The target is a bacterial methyltransferase type 11, or possibly one domain of it: MRGRIREEKSMSIRSFMMAKFYDASMRAMEEAGLASWRSELLSCTHGNVLEIGSGTGANLQYYPDSLESLVVTEPDPHMLTILRENIANHSGNIRAERFNANDLQFLDDSFDTVVSTLVLCSVDSPEDTLNEIRRVLKPGGQLVFIEHVIAKETPKLIKWQKFFQPFWIYMCGNCHLTRDTEILISNAGFCFSKIDKLRSSGGPPIVSPTIKGIAINTTDQTCESGT

The starting binder is a 124-residue nanobody: QVQLQESGGGLVQPGSSLRLSCAASGFDFDEDNMHWVRQAPGKGPEWVSSISGDGSDINYATSVKGRFSISRDNPSKTLYLQMNSLRPEDSAVYYCARDLIVTGEKPPPGTLTRGQGTQVTVSS

The predicted pose of the binder on its target:
Amino acid sequence: MRGRIREEKSMSIRSFMMAKFYDASMRAMEEAGLASWRSELLSCTHGNVLEIGSGTGANLQYYPDSLESLVVTEPDPHMLTILRENIANHSGNIRAERFNANDLQFLDDSFDTVVSTLVLCSVDSPEDTLNEIRRVLKPGGQLVFIEHVIAKETPKLIKWQKFFQPFWIYMCGNCHLTRDTEILISNAGFCFSKIDKLRSSGGPPIVSPTIKGIAINTTDQTCESGT
Amino acid sequence: QVQLQESGGGLVQPGSSLRLSCAASGFDFDEDNMHWVRQAPGKGPEWVSSISGDGSDINYATSVKGRFSISRDNPSKTLYLQMNSLRPEDSAVYYCARDLIVTGEKPPPGTLTRGQGTQVTVSS
């Protein structure tokens, strides 16, 4: 079920049509507000920064010039090729690596910031991925995120998310509409510094439930109330 | 895909020598600065030594200078660390590390990728 690793020359007419639908939906979502969210959240990054699941580099233009370093990762070799082209056209010194987010070949306590946008909904094991994120973050480091989630407060929408989930996984890059990513992040040992729970615009309603914000890698395993 | 595989660790007595090796593949080894980094239990990573792609620029942490020697064999894509006069303080997991950004003698950890590591234990 990992269609993004398949060779392009085996792509069917149906797969081509679905890719065009997905691309159009993503463009609409970017214009309707996702780009503004990227700009806002990525302005909060600092120090040594790692981005996981970078795709073709939608975030590249939003990073501050003041970062000490930026490393981006993408396990799909076709997306990675495009990512490297976009990096070469970018004025910053950015490094791209082919790593799965659940096996990051970096030392413990390496990064001030890890960025995950629309990744935790699509990885095979969000628990393993979050454990790796926590491992490579310095104590007190931050996870900056935007993720699709289950619509916990809207029973009818949950029903539609569950109904379309098999289709979405198969046709749209393993995206799990029914993940409670807020709970997953908290259970991995993060404390939220900022979390917004909202609906995105410009795409299908079943993908509109979204969380975004900043989670802190705490070593004392206690979270302050209201964070 | 990039792979780094360390070997040569073990349990030894103080004053002993060990030679660590690192087999590299999946990248242009000849072009990259390479490093040894170590991590003791409960501590953050500690940079040990670096060597430039052509081998002309070699640096050591103060704690190992004079006792450790880094080298590389570019035809075989292999990095080495000769460790002499080992002390209990040298006990750690030793990592072969690739420098993603060409930096000087002591890069930030976020600019290094590492292998699986090899355990060195120095016990009296």

Every structure and binding effect described here is predicted by computation, and none is measured in a laboratory. Residues are numbered sequentially along each chain, without an antibody numbering scheme.

The site on the target combines strand residues, including Ser69, Val71, Arg95 and Glu97, with loop residues, including Phe99 and the stretch from Leu104 to Phe111. The binder meets it with both its framework and its third hypervariable loop, CDR3. Framework residues Val37, Pro45 and Tyr95 gather around target Leu107, while binder Arg114 hydrogen-bonds to the backbone of target Gln105 and Phe106.

Q: True or false: relative to the starting design, G110I would favor binding to the target.

A: False; it is predicted to disfavor binding strongly. Binder Gly110, in CDR3, only grazes target Val71, Ser110 and Phe111, yet with isoleucine there the binder has no reliable placement. Glycine may be needed for its small size, or for backbone angles that other residues adopt poorly. The starting design stays.

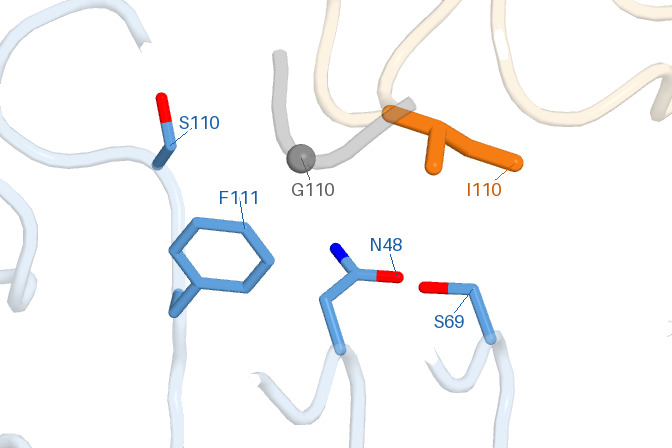
G110I is shown near target Asn48, Ser69, Ser110 and Phe111, with the old residue in gray, the new side chain in orange and the target's residues in blue. These views use one predicted model apiece and draw its polar contacts as dashes; the text goes by what most predictions agree on, which may be fewer bonds.

Q: What would you expect if P108T were applied to the starting design?

A: Expect weaker binding, most likely. Pro108, in the binder's CDR3, makes only glancing contact with target Asn48, and the threonine candidate's position on the target is uncertain. So little contact hardly explains the loss, but proline restricts its own backbone and may help hold the loop in shape. Pro108 is kept.

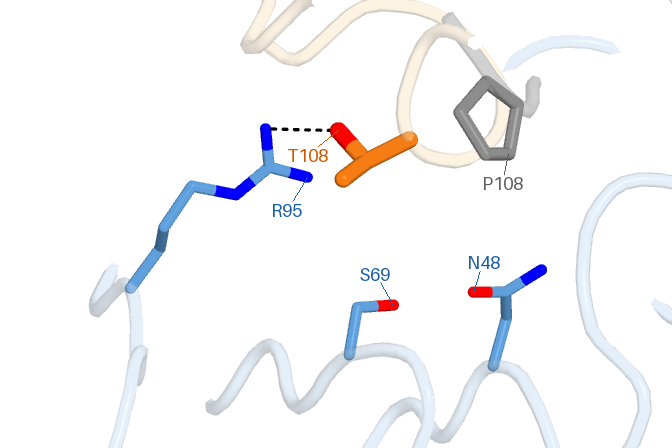
P108T is shown with target Asn48, Ser69 and Arg95.

Q: Does G110L give this binder better affinity than the starting design has?

A: No, the predicted affinity is far poorer. Binder Gly110 lies lightly against the target, whereas leucine yields no dependable model of the complex. Leucine branches farther from the backbone than isoleucine does, so the branch point alone is unlikely to be the trouble. The edit is dropped.

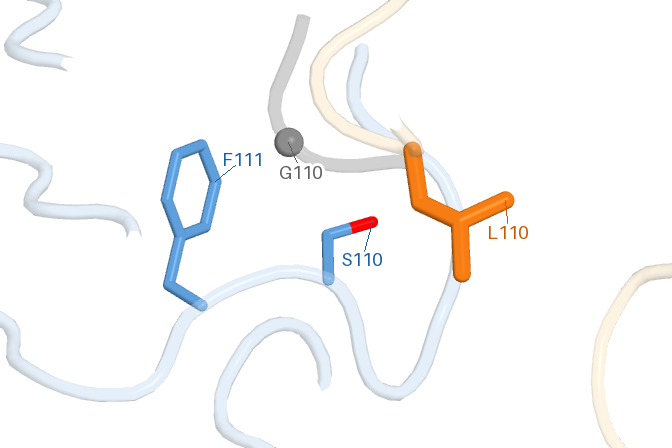
G110L is laid onto the earlier design's pose, beside target Ser110 and Phe111.

Q: True or false: P109L would favor binding, compared with the starting design.

A: True, according to the prediction. Binder Pro109, in CDR3, rests against target Ser110. Leucine keeps that contact and also reaches target Leu107, while binder Pro45 gains a contact with target Asp108. The longer nonpolar side chain plausibly adds to the hydrophobic cluster around Leu107. P109L is carried forward in the best design so far.

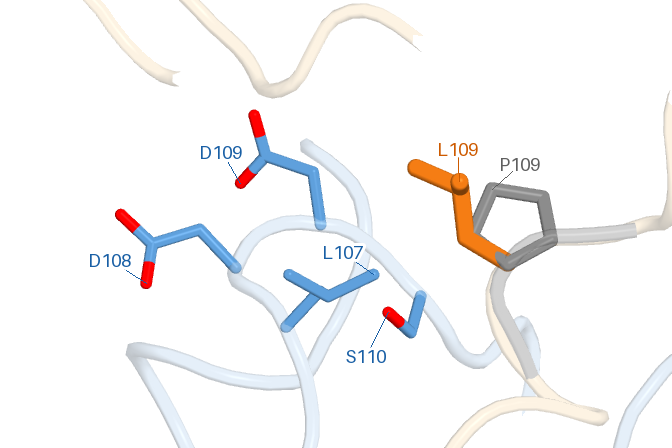
P109L is shown with target Leu107, Asp108, Asp109 and Ser110.

Q: What would you expect from applying T113Y to the best design so far?

A: Expect much weaker binding. Thr113, in the binder's CDR3, sits against target Phe99 and Phe106, and with tyrosine no convincing bound arrangement emerges. Aromatic neighbors might seem to invite another ring, but tyrosine may be too large for this space. Threonine stays.

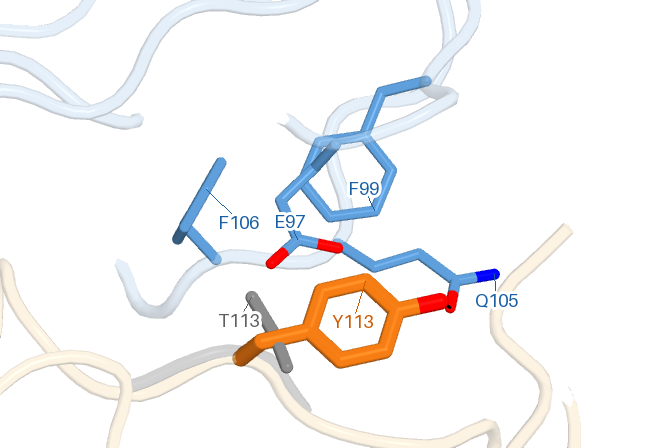
T113Y is shown with target Glu97, Phe99, Gln105 and Phe106.

Q: Does G110E improve on the affinity of the best design so far?

A: No, the computed affinity is far poorer. Glutamate puts a long, charged side chain where binder Gly110 just brushes target Val71, Ser110 and Phe111, and the resulting complex is too uncertain to read contacts from. A flexible polar residue apparently fits no better than the hydrophobic ones, so glycine remains.

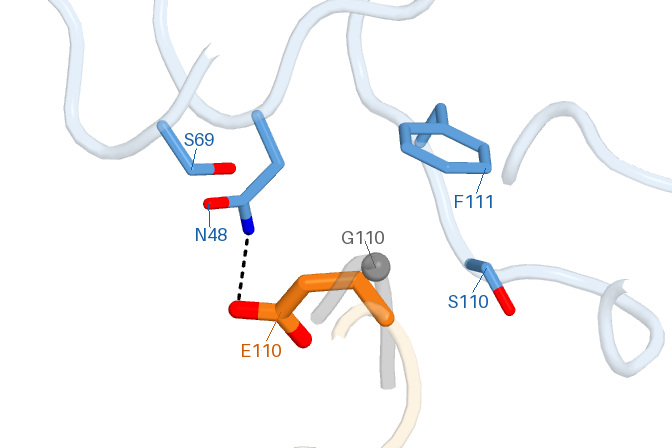
G110E is shown with target Asn48, Ser69, Ser110 and Phe111.

Q: True or false: relative to the best design so far, G110D would favor binding.

A: False; modelled binding is much weaker. The faint contacts of binder Gly110 give way to a complex with no trustworthy geometry. Aspartate is shorter than glutamate and often suits turns, which suggests that even a compact, turn-friendly side chain asks too much here. The edit is set aside.

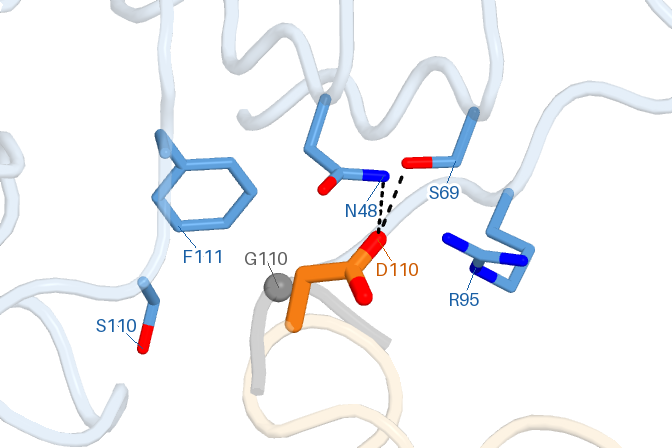
G110D is shown with target Asn48, Ser69, Arg95, Ser110 and Phe111.

Q: What should happen to binding if G110V is applied to the best design so far?

A: Expect it to weaken greatly. Valine is smaller than isoleucine or leucine, but again the binder cannot be placed with confidence. Since nonpolar and acidic replacements fare alike, the likeliest reading is that binder position 110 needs glycine's lack of bulk or its backbone freedom. Gly110 is retained.

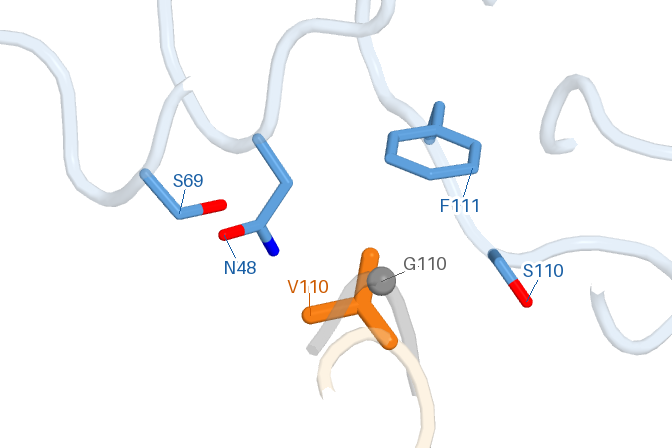
G110V is shown with target Asn48, Ser69, Ser110 and Phe111.

Q: Does R98F give better affinity than the best design so far has?

A: No, affinity is predicted to fall sharply. The binder's Arg98, in CDR3, forms a salt bridge with target Glu97, although it also lies near the positive charge of target Arg95. Phenylalanine can offer neither attraction nor repulsion of that kind, and it leaves the binding mode unresolved. The salt bridge probably outweighs the cost of the nearby like charge. Arginine stays.

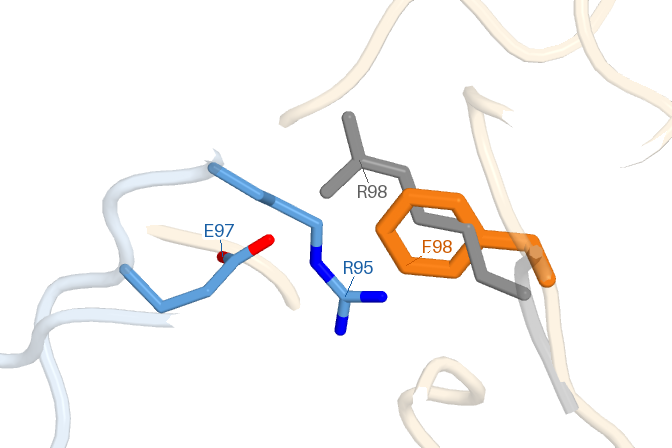
R98F is shown with target Arg95 and Glu97.

Q: True or false: L112I would favor binding over the best design so far.

A: False; it strongly disfavors binding in the prediction. Binder Leu112, in CDR3, presses against target Leu107, whereas the isoleucine candidate finds no well-defined position. The two side chains match in size and are both hydrophobic, so shape is the likely issue: isoleucine branches right beside the backbone. The edit is not kept.

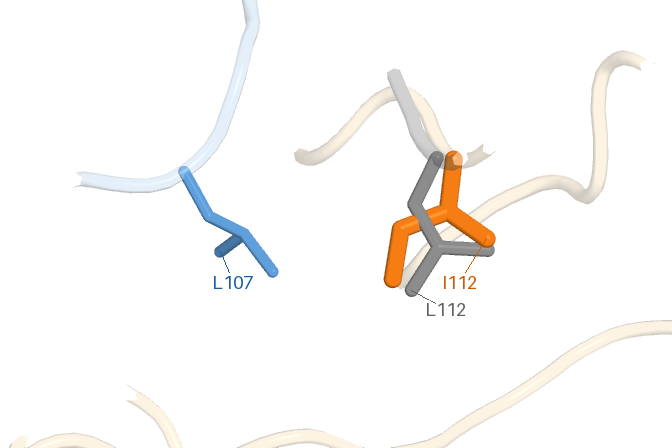
L112I is shown with target Leu107.

Q: What would you expect if L109I were applied to the best design so far?

A: Expect far weaker binding. Binder Leu109 contacts target Leu107 and Ser110, but no reliable contacts can be assigned to isoleucine. Both proline and leucine support a bound complex here, so hydrophobicity alone seems insufficient, and isoleucine's early branch may crowd the loop. Leu109 remains.

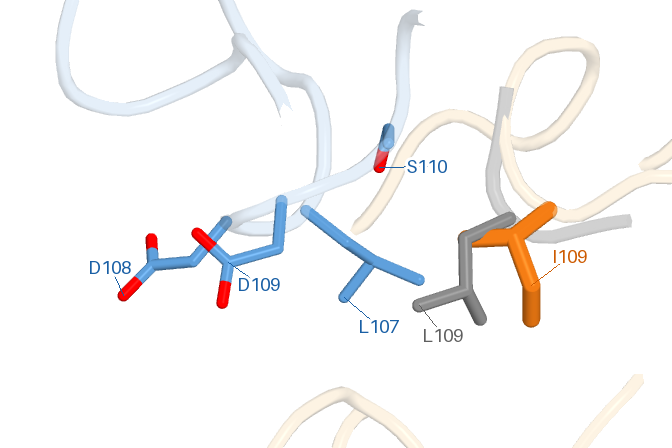
L109I is shown with target Leu107, Asp108, Asp109 and Ser110.

Q: Does D32H raise affinity above that of the best design so far?

A: Yes, the predicted affinity is better. Binder position 32 lies in the first hypervariable loop, CDR1, and neither aspartate nor histidine makes a persistent contact with the target, so the contacts do not explain the gain. Removing a negative charge might act indirectly, but that is conjecture. D32H is carried forward alongside P109L.

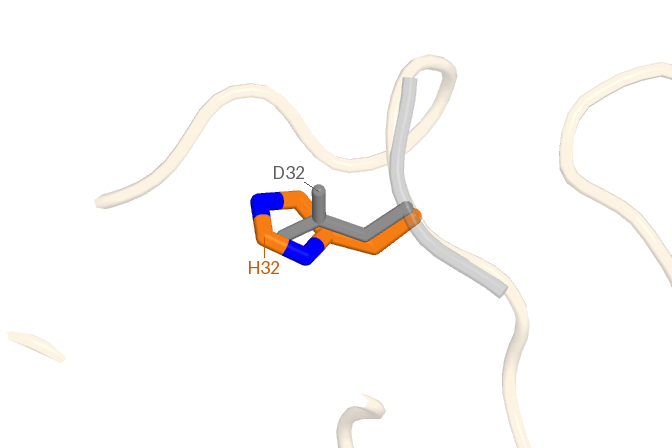
D32H is shown with no target residue close enough to be drawn.

Q: True or false: relative to the best design so far, L112T would favor binding.

A: False; computed binding is much weaker. Threonine shortens the binder side chain that meets target Leu107 and adds a hydroxyl, and the complex is no longer modelled with confidence. Like isoleucine, it branches next to the backbone, so both results point to a need for leucine's shape and reach. Leu112 is kept.

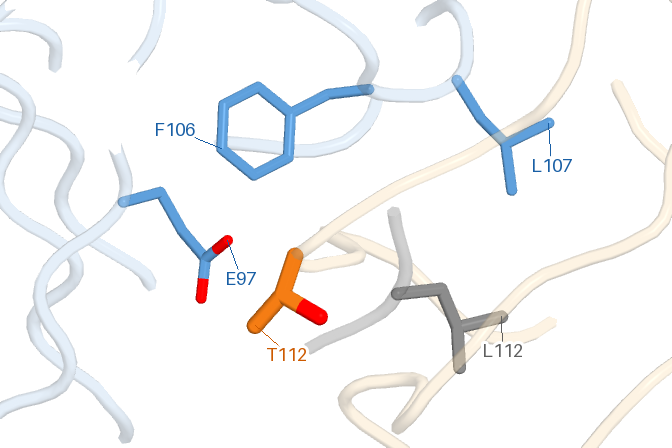
L112T is laid onto the earlier design's pose, with target Glu97, Phe106 and Leu107.

Q: What would you expect from L100N in the best design so far?

A: Expect a large loss of binding. Leu100, in the binder's CDR3, lies across target Val71, Arg95 and Glu97, and its backbone hydrogen-bonds to Arg95. Asparagine merely skims Arg95, probably because a polar amide is a poor match for valine and the hydrocarbon stems of the charged residues.

The rest of the interface shifts too. Binder Leu109 and Gly110 lose, respectively, their packing and their backbone hydrogen bond with target Ser110, and binder Thr113 leaves target Phe106. Binder Pro45 gains contact with target Leu107, and binder Thr111 and Arg114 gain backbone hydrogen bonds to target Arg95 and Gln105, respectively. These gains evidently do not compensate, and the edit is dropped.

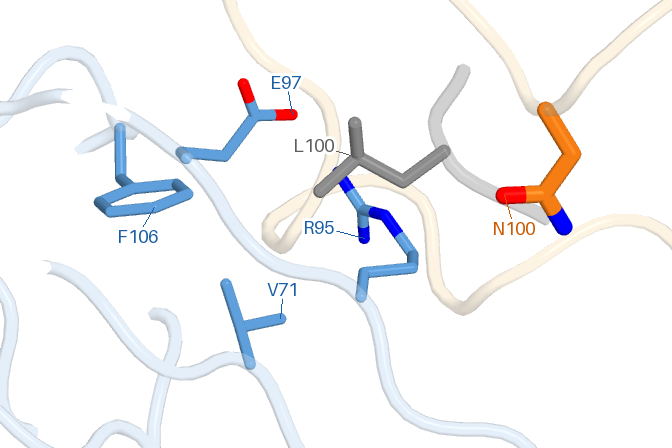
L100N is shown with target Val71, Arg95, Glu97 and Phe106.

Q: Does T113H give better affinity than the best design so far has?

A: No, the predicted affinity is about equal. In this design, binder Thr113 touches target Glu97, Phe99 and Phe106. Histidine keeps Phe99 and trades the others for packing and a hydrogen bond with target Gln105. Elsewhere, binder Pro45 picks up target Leu107, while binder Gln1 loses a hydrogen bond to the backbone of the target's Arg98. Gains and losses appear to cancel, and the smaller ring seems to fit where tyrosine does not. Thr113 stays.

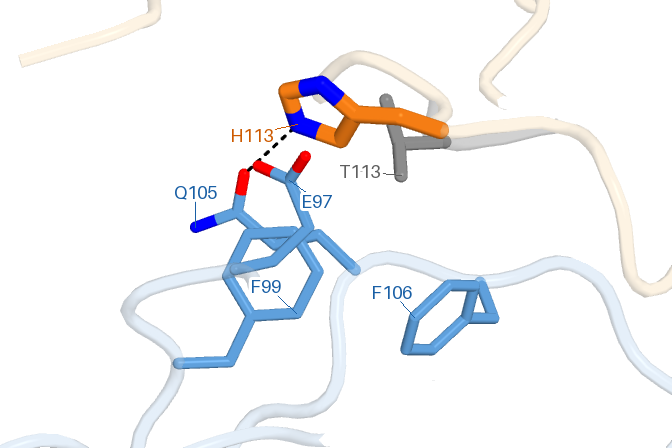
T113H is shown with target Glu97, Phe99, Gln105 and Phe106.

Q: True or false: I101F would favor binding, relative to the best design so far.

A: True; binding is predicted to be stronger. Binder Ile101, in CDR3, contacts only target Arg95. Phenylalanine keeps that contact and extends to target Ser69, Val71 and Asn93. Its broad, flat ring probably covers this strand surface more fully than isoleucine can. I101F is kept.

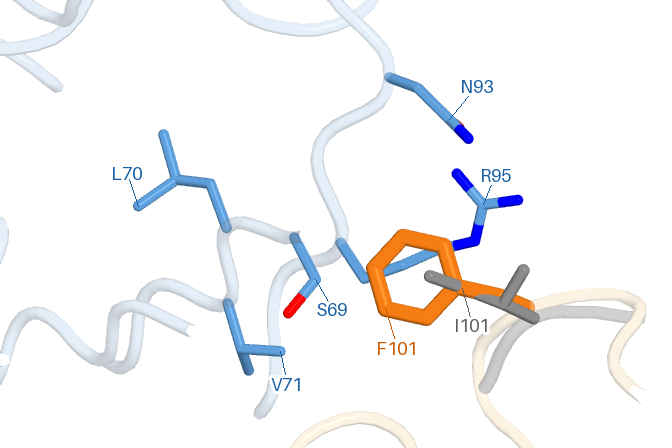
I101F is shown with target Ser69, Leu70, Val71, Asn93 and Arg95.

The best design overall among these variants carries D32H, I101F and P109L, has a confidently modelled interface, and is predicted to bind far better than the start: QVQLQESGGGLVQPGSSLRLSCAASGFDFDEHNMHWVRQAPGKGPEWVSSISGDGSDINYATSVKGRFSISRDNPSKTLYLQMNSLRPEDSAVYYCARDLFVTGEKPPLGTLTRGQGTQVTVSS

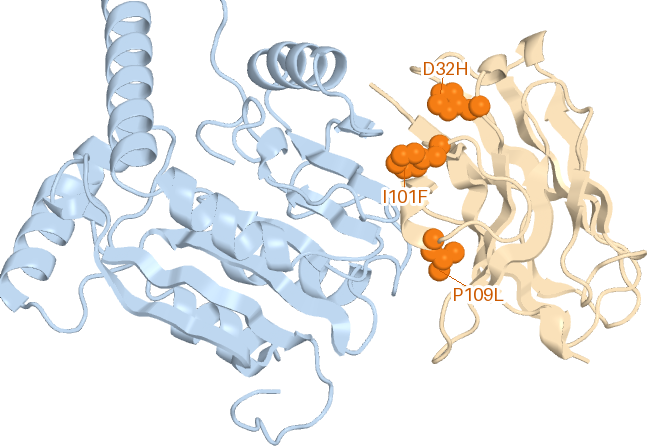
The whole final complex is shown with the target in pale blue, the binder in pale orange and the side chains that differ from the start as orange spheres.

What, then, does this target want from a binder? The predictions favor a hydrophobic surround for target Leu107, built from binder Val37, Tyr95, Leu109 and Leu112. Over the strands near target Val71 and Arg95, they favor nonpolar cover from binder Leu100 and an aromatic ring at 101, with the binder's positive Arg98 paired to target Glu97. Hydrogen bonds line the target loop: binder Gln39 to target Asp108, binder Gly110 to the backbone of target Ser110, binder Arg114 to the backbone of target Gln105 and Phe106, and binder Gln116 to target Gln105.

Within the binder, the predictions also favor glycine at 110 and proline at 108, perhaps for loop shape, and histidine over aspartate at 32, for no reason visible in the contacts. Position 113 accepts threonine or histidine. They argue against tyrosine at 113, a side chain at 110, a polar replacement for Leu100, trading Arg98 for an uncharged ring, and branching next to the backbone at 109 or 112, where even the swap of leucine for isoleucine is predicted to be costly.